# Side-chain swaps in a minibinder against HypA

The target is the bacterial hydrogenase nickel incorporation protein HypA.

Target sequence: MHDLHEADKILKVVLAKAEENNLKQVDQIEIKLGQIEEHGEIINPDNLAFNIRNLAKGTIAADAEINIVEIGGDIWELVSIEGI

Starting minibinder: NNPPPPGSPEEREYDALVWEIAGLYDRVEDGEASLEEMRELLSLFDRAERVLGLSPFLLELREEVREAIREAEAAQ

Structure prediction before any mutation:
């Protein structure tokens, strides 16, 4: 699970932002993903989304749709969260 | 009930443990981990649990490691 660490960091940011905005539920998460290396491998968007979804179980983001758009650079960015 | 601040000693320790867990778990998934490495991985999960606790997913992963250890021990 070479992207587990980044997935955990991203989810923590999502949940912190959801609390900051008083969301009761997160329905959509949009992420921009650059070329980030974890344990010698570039993080794959599909694997990242899978791990975020699994880590989100039991949280207000458990049923969120996760959309990842690849970008340049070695960064990631939380673009938006939506919910009620 | 707020989580520890970013950069707190607890958050830094947990973050480092999850980094190590991710790397060793890859080796277990690929069938490359020795029994000793699987035991080290289990210890990392237990330490992370003591620091900040484990999410439901991480609890599932730890149980899979315990099962892998049991299978490896039975094969000795």
């Amino acid at each position: 699970m070479h992207d587990l660490h980044e997935a955990d960091k991203i989810l923590k940011v999502v949940l912190a932002k959801a609390e900051e905005n008083n969301l009761k539920q997160v329905d959509q998460i949009e992420i921009k993903l650059g070329q980030i290396e974890e344990h010698g491998e570039i993080i794959n968007p599909d694997n990242l989304a899978f791990n975020i979804r699994n880590l989100a179980k039991g949280t207000i983001a458990a049923d969120a749709e996760i959309n990842i758009v690849e970008i340049g650079g070695d960064i990631w960015e939380l673009v938006s969260i939506e919910g009620i | 009930n707020n989580p520890p601040p970013p950069g707190s000693p607890e958050e830094r320790e947990y973050d480092a443990l999850v980094w190590e867990i991710a790397g060793l778990y890859d080796r277990v998934e690929d069938g490359e981990a020795s029994l000793e490495e699987m035991r080290e991985l289990l210890s990392l999960f237990d330490r992370a649990e003591r620091v900040l606790g484990l999410s439901p997913f991480l609890l599932e992963l730890r149980e899979e490691v315990r099962e892998a250890i049991r299978e490896a021990e039975a094969a000795q």

All structures and binding outcomes here are computed predictions, not measurements.

## 1. P6I/D26N/L59K

The binder's D26, in helix 1, lies against the target's M1 and H2 and hydrogen-bonds to their backbone. Its loop residue P6 and helix 3 residue L59 make no lasting target contact. True or false: P6I/D26N/L59K would boost predicted affinity.

True, predicted affinity rises, and this variant becomes the running best. N26 keeps only the contact with H2, I6 and K59 have no steady partner, and binder L61 gains contact with target L4. Closer nonpolar packing may help, but no single swap can take the credit.

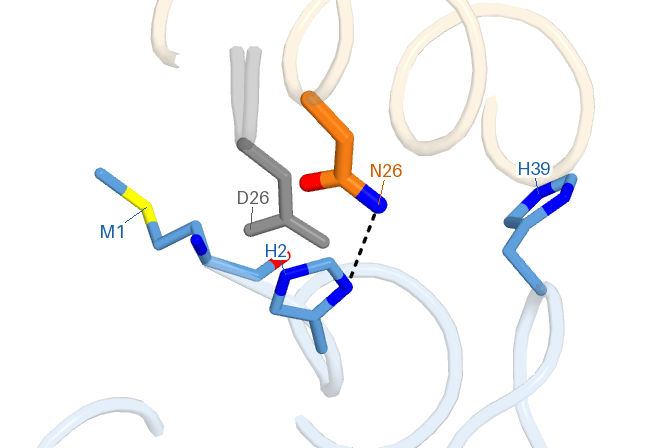
D26N beside target M1, H2 and H39, with the old side chain gray, the new one orange and target residues blue. Dashes in these pictures mark polar contacts in a single prediction; the discussion ignores those that don't recur across predictions.

## 2. A22N

In binder helix 1, the small A22 rests on target L4. Is A22N a predicted gain, loss or wash?

A large predicted loss. N22 touches target L4 and H39 and hydrogen-bonds to E38 and the backbone of H2. The added contacts do not pay off, perhaps because a larger, polar amide is costly to bury where a methyl group sits against leucine.

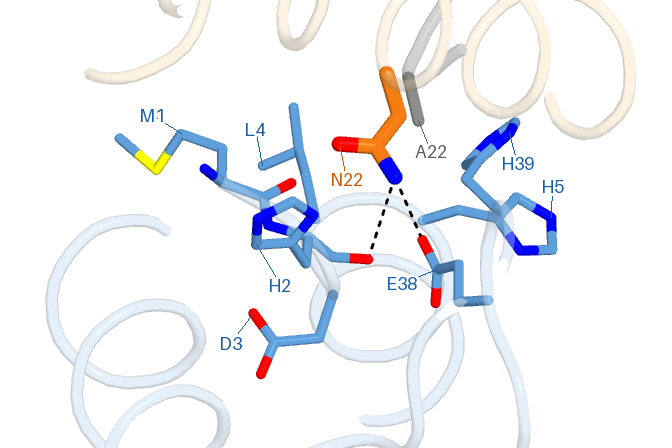
A22N among target H2, L4, E38 and H39.

## 3. D15L/W19A/N26E

Along binder helix 1, D15 hydrogen-bonds to target H5, and N26 touches target H2. Between them, W19 lies against target H5, E38 and H39, with a backbone hydrogen bond to H39. Does D15L/W19A/N26E make a better predicted binder?

No, a far worse one, and the model cannot place it reliably on the target. Losing both the broad tryptophan ring and the aspartate's hydrogen bond plausibly undermines the fit around H5, though the swaps are not tested separately.

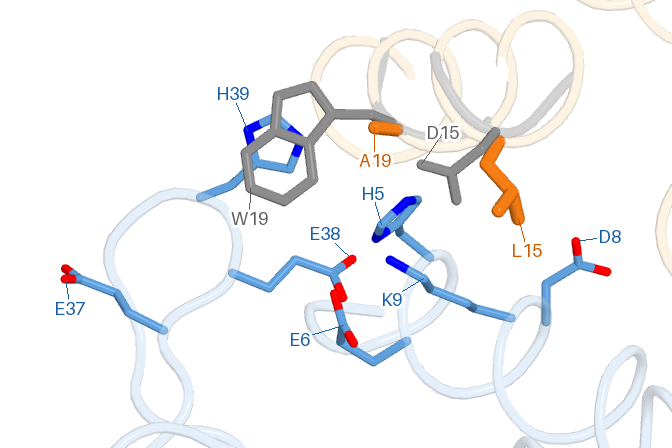
W19A and D15L, overlaid on the earlier design's pose, with target H5, E38 and H39.

## 4. W19R/A22F/N26E

The binder's W19 spans target H5, E38 and H39, while its A22 and N26 meet target L4 and H2, respectively. Would W19R/A22F/N26E be a gain or a loss for modelled binding?

A heavy loss, with no dependable bound arrangement predicted. Flexible arginine may be a poor substitute for a flat ring, and phenylalanine may overfill the space beside L4. A cost from the glutamate is also possible.

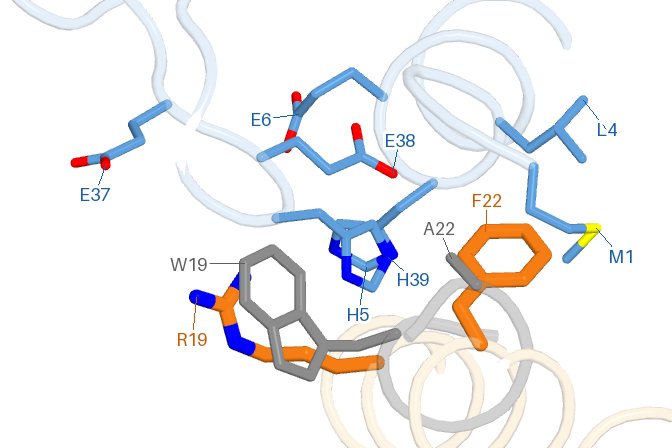
W19R and A22F near target L4, H5, E38 and H39.

## 5. V18N/L58Q

V18 in binder helix 1 touches target H5 and D8, and L58 in binder helix 3 sits against target L4 and L55. True or false: V18N/L58Q would raise computed affinity.

False; computed affinity falls sharply, and the binder's placement becomes uncertain. Both swaps put amides where hydrocarbon meets the target. Burying an amide strips away its water, a likely penalty here, although either swap could dominate.

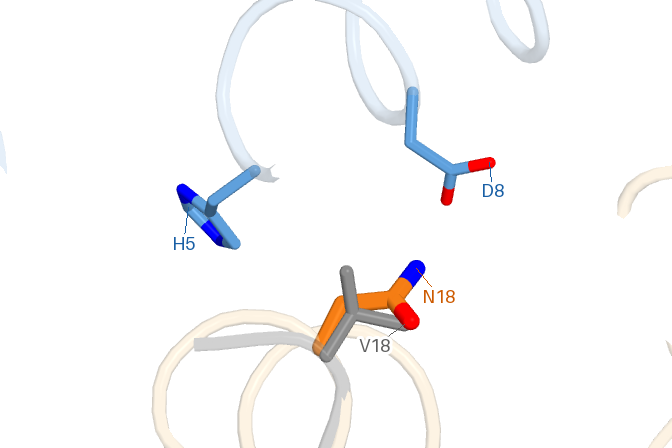
V18N, superimposed on the earlier design's pose, beside target H5 and D8.

## 6. E11D/Y14N

In binder helix 1, E11 has no steady partner, while Y14 leans on target D8 and K12 and hydrogen-bonds to D8. A quick check on E11D/Y14N: predicted gain, loss or wash?

A predicted gain, and both swaps join the running best. D11 forms a salt bridge with target K12, while N14 makes no lasting contact. Binder I6 now reaches target V13, and binder L61 leaves target L4. The new charge pair and loop contact may outweigh the lost tyrosine, but neither swap is isolated.

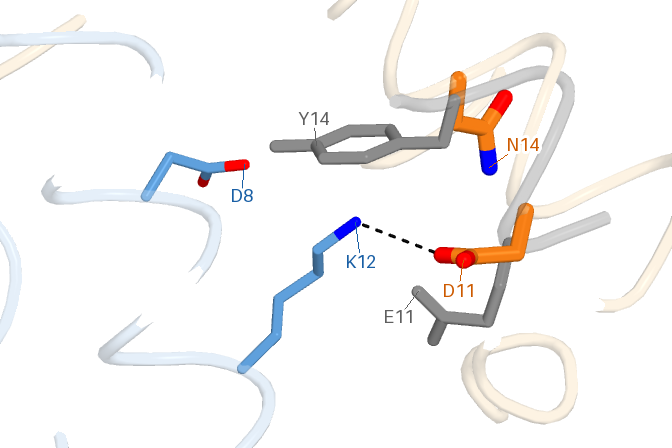
Y14N and E11D with target D8 and K12.

## 7. N2K/N14Y/D46E

The binder's N2 is in a loop, N14 in helix 1 and D46 in helix 2, and none steadily touches the target. Is N2K/N14Y/D46E expected to make a better binder?

No, a much worse one is expected, and no trustworthy complex emerges. The contacts offer no explanation, and the restored tyrosine cannot be singled out from its companions.

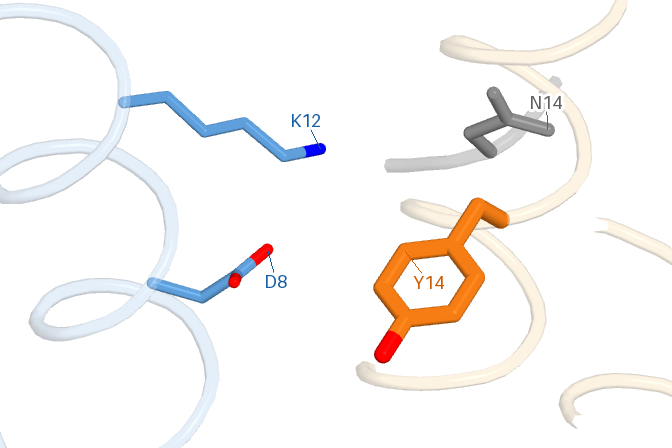
N14Y near target D8 and K12.

## 8. N2K

Here the only change is at the binder's N2, a loop residue with no regular target partner. Would N2K alone be a gain or a loss for predicted binding?

A large predicted loss, again without a reliable placement. This swap is enough to account for the previous result, so N14Y and D46E remain unjudged. Why it matters is not evident from the contacts.

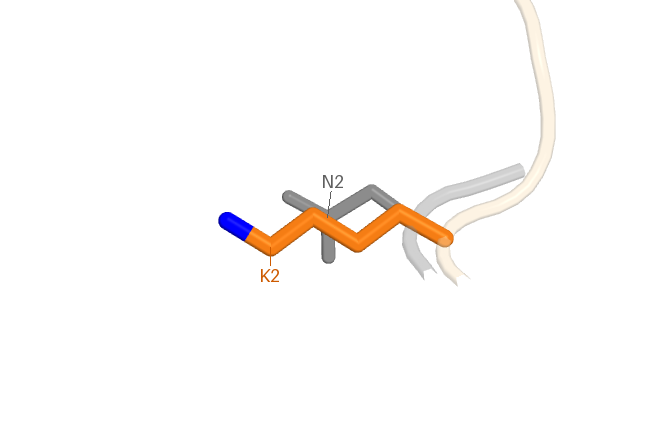
N2K, laid over the earlier design's pose, with no target residue close enough to draw.

## 9. I6A/V18I

The binder's loop residue I6 touches target V13, and its V18 sits against target H5 and D8. True or false: I6A/V18I would strengthen modelled binding.

False; modelled binding weakens greatly. A6 loses V13, and I18 keeps H5 but not D8. The salt bridge from binder D11 to target K12 also disappears, while binder P56 meets target K57. A shorter loop side chain, extra bulk at position 18, or both may shift how the binder sits.

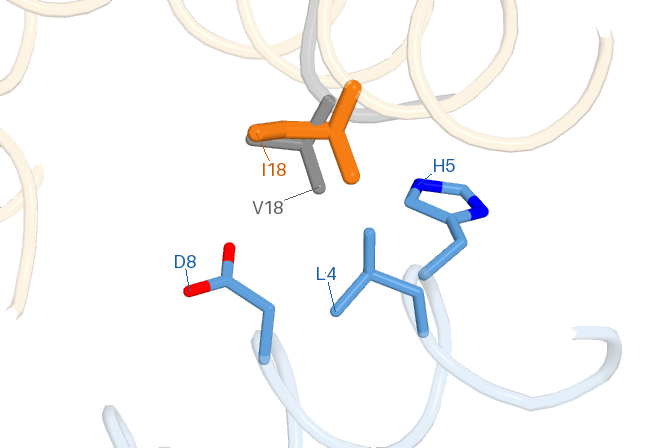
V18I beside target L4, H5 and D8.

## 10. A22L/N26E/E29R

In the running best's helix 1, A22 touches target L4 and H5, N26 touches target H2, and E29 has no consistent contact. Is A22L/N26E/E29R a computed gain, loss or wash?

A severe computed loss, leaving the bound arrangement unresolved. Every variant so far that enlarges A22 fares badly, which suggests a tight space. N26E also recurs in poor variants, but always with other swaps, so its share is unknown.

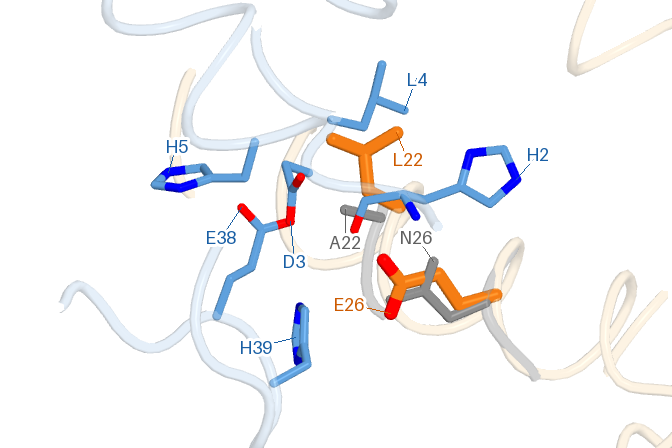
A22L and N26E, overlaid on the earlier design's pose, with target H2, L4 and H5.

## 11. L52V

L52, in binder helix 2, makes no sustained contact with the target. Does L52V improve predicted binding?

Yes, it does, and the swap is carried into the running best. V52 has no steady target contact either, so the contacts do not explain the gain. An indirect effect on how the binder's helices settle together is one possibility.

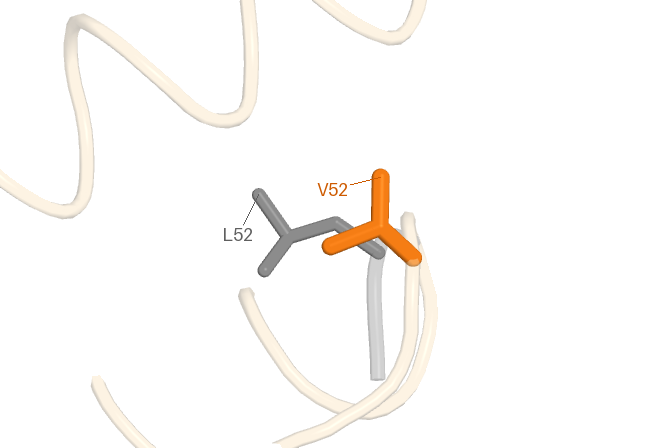
L52V, with no target residue near enough to show.

## 12. W19V/I21W

Binder W19 covers target H5, E38 and H39, while I21 on the same helix only grazes target L4. Would W19V/I21W be a gain or a loss in expected affinity?

A steep loss is expected, and the model finds no convincing way to seat the binder. A tryptophan at position 21 apparently cannot stand in for the one at 19. All variants replacing W19 do badly, pointing to a need for its ring, though each carries other swaps.

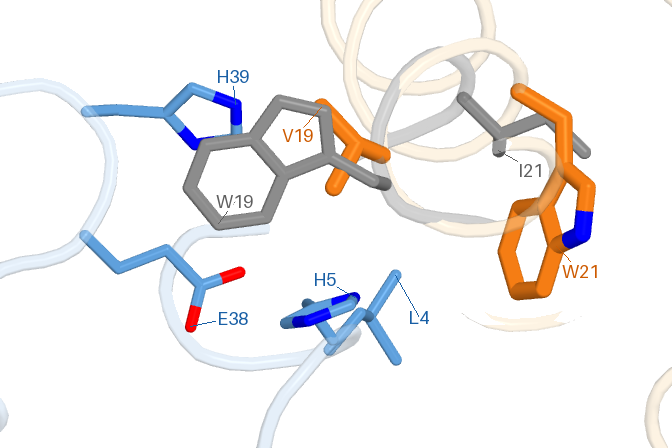
W19V and I21W with target L4, H5, E38 and H39.

## 13. N26V

In the running best's model, binder N26 touches target H2 and now hydrogen-bonds to the backbone of M1 and H2. True or false: N26V would increase predicted affinity.

False; predicted affinity stays about level, and the running best keeps N26. V26 rests against M1 and H2 without the hydrogen bonds. Nonpolar contact may make up for them, or they may contribute little.

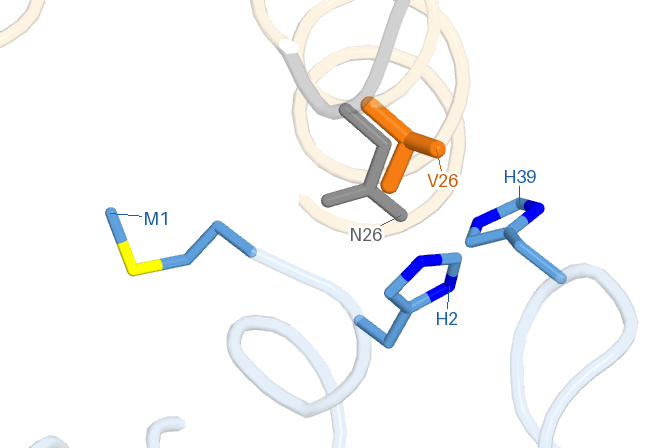
N26V near target M1, H2 and H39.

## 14. N14Q/E29G/F57L

Binder N14 just brushes target D8 and K12, and binder E29 now touches target M1 and hydrogen-bonds to its backbone. F57, in binder helix 3, lies against target M1, N54 and L55. What is the prediction for N14Q/E29G/F57L: gain, loss or wash?

A large predicted loss. Q14 only skims K12, G29 has no steady contact, and L57 keeps N54 and L55 but not M1. Binder L58 also loses target L55. A looser hold on M1 is a plausible cause, and glycine may destabilize the helix, but these effects cannot be separated.

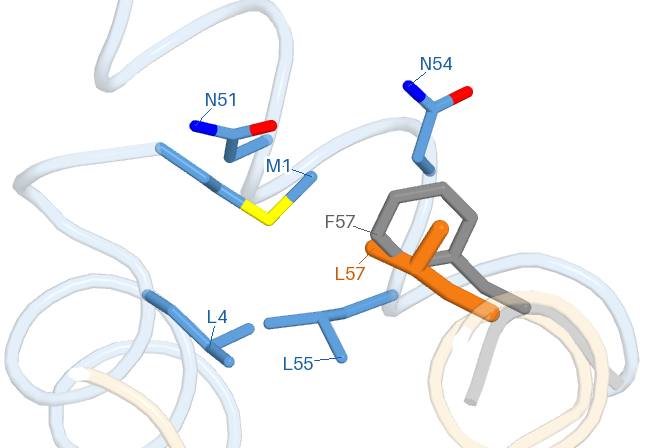
F57L among target M1, L4, N54 and L55.

## 15. F57Y

The ring of binder F57 contacts target M1, N54 and L55. Does F57Y make a better binder in the model?

No, it is predicted to be much the same, so F57 stays. Y57 touches the same target residues. The aromatic ring probably provides the useful surface, with the hydroxyl tolerated but adding little.

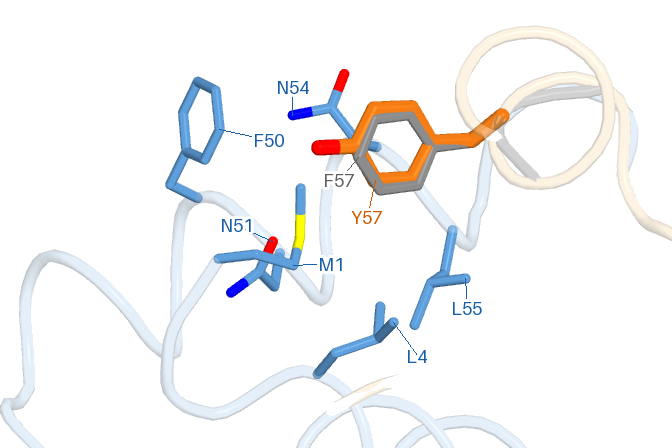
F57Y with target M1, N51, N54 and L55.

## 16. V18E

Binder V18 sits against target H5 and the acidic D8. Would V18E be a gain or a loss for computed binding?

A large computed loss. E18 touches D8, bringing two negative charges close together. Added hydrogen bonds, from binder D15 to target H5 through backbone and from binder N26 to target H2, do not compensate. Repulsion likely contributes, and the poor variants containing N18 or I18 suggest that size and shape may matter too.

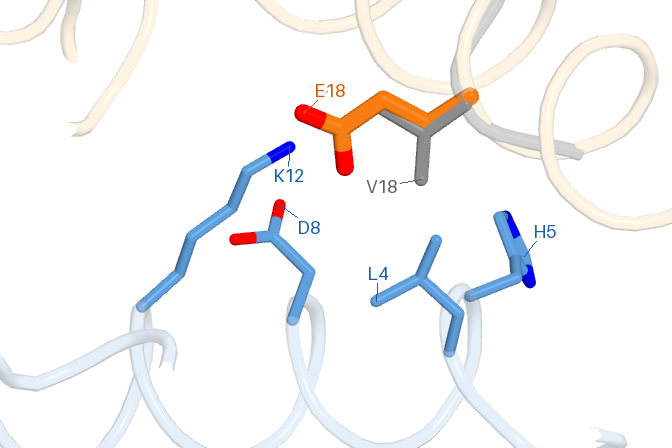
V18E beside target H5, D8 and K12.

## The best design and what HypA wants

The overall best is variant 11, which carries P6I/E11D/Y14N/D26N/L52V/L59K and is predicted to bind far better than the start, with a confidently modelled interface.

Final sequence: NNPPPIGSPEDRENDALVWEIAGLYNRVEDGEASLEEMRELLSLFDRAERVVGLSPFLKELREEVREAIREAEAAQ

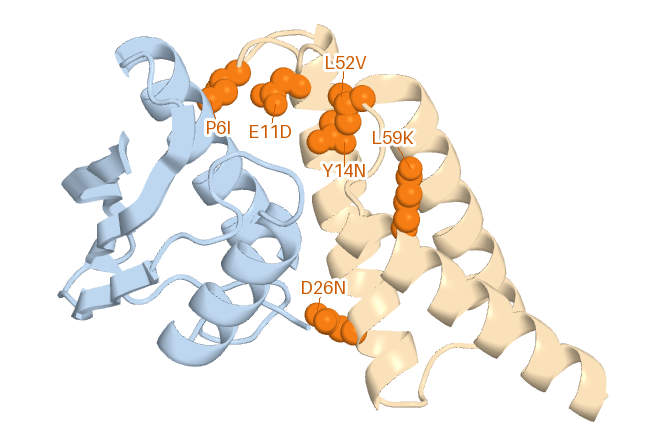
The whole final complex, with the target pale blue, the binder pale orange and side chains that differ from the start as orange spheres.

The predictions favor a binder whose helix 1 fits closely around target L4, H5, E38 and H39. That means a hydrogen-bonding D15, a compact nonpolar V18, a broad aromatic W19 and a small A22, with G23 making a backbone hydrogen bond to H39. At one edge, they favor an acidic D11 facing target K12 and a nonpolar I6 on target V13, though neither is tested alone.

The binder's Y25, N26, E29, F57 and L61 surround target M1, and its hydrophobic L58 meets target L4 and L55. Asparagine and valine serve about equally at binder position 26, as do phenylalanine and tyrosine at 57.

The predictions argue against enlarging binder A22 or placing a negative charge at position 18. On the weaker evidence of combined swaps, they also discourage replacing W19, making L58 polar or trimming the side chains around target M1. Away from the contacts, they favor valine at binder position 52 and disfavor lysine at position 2.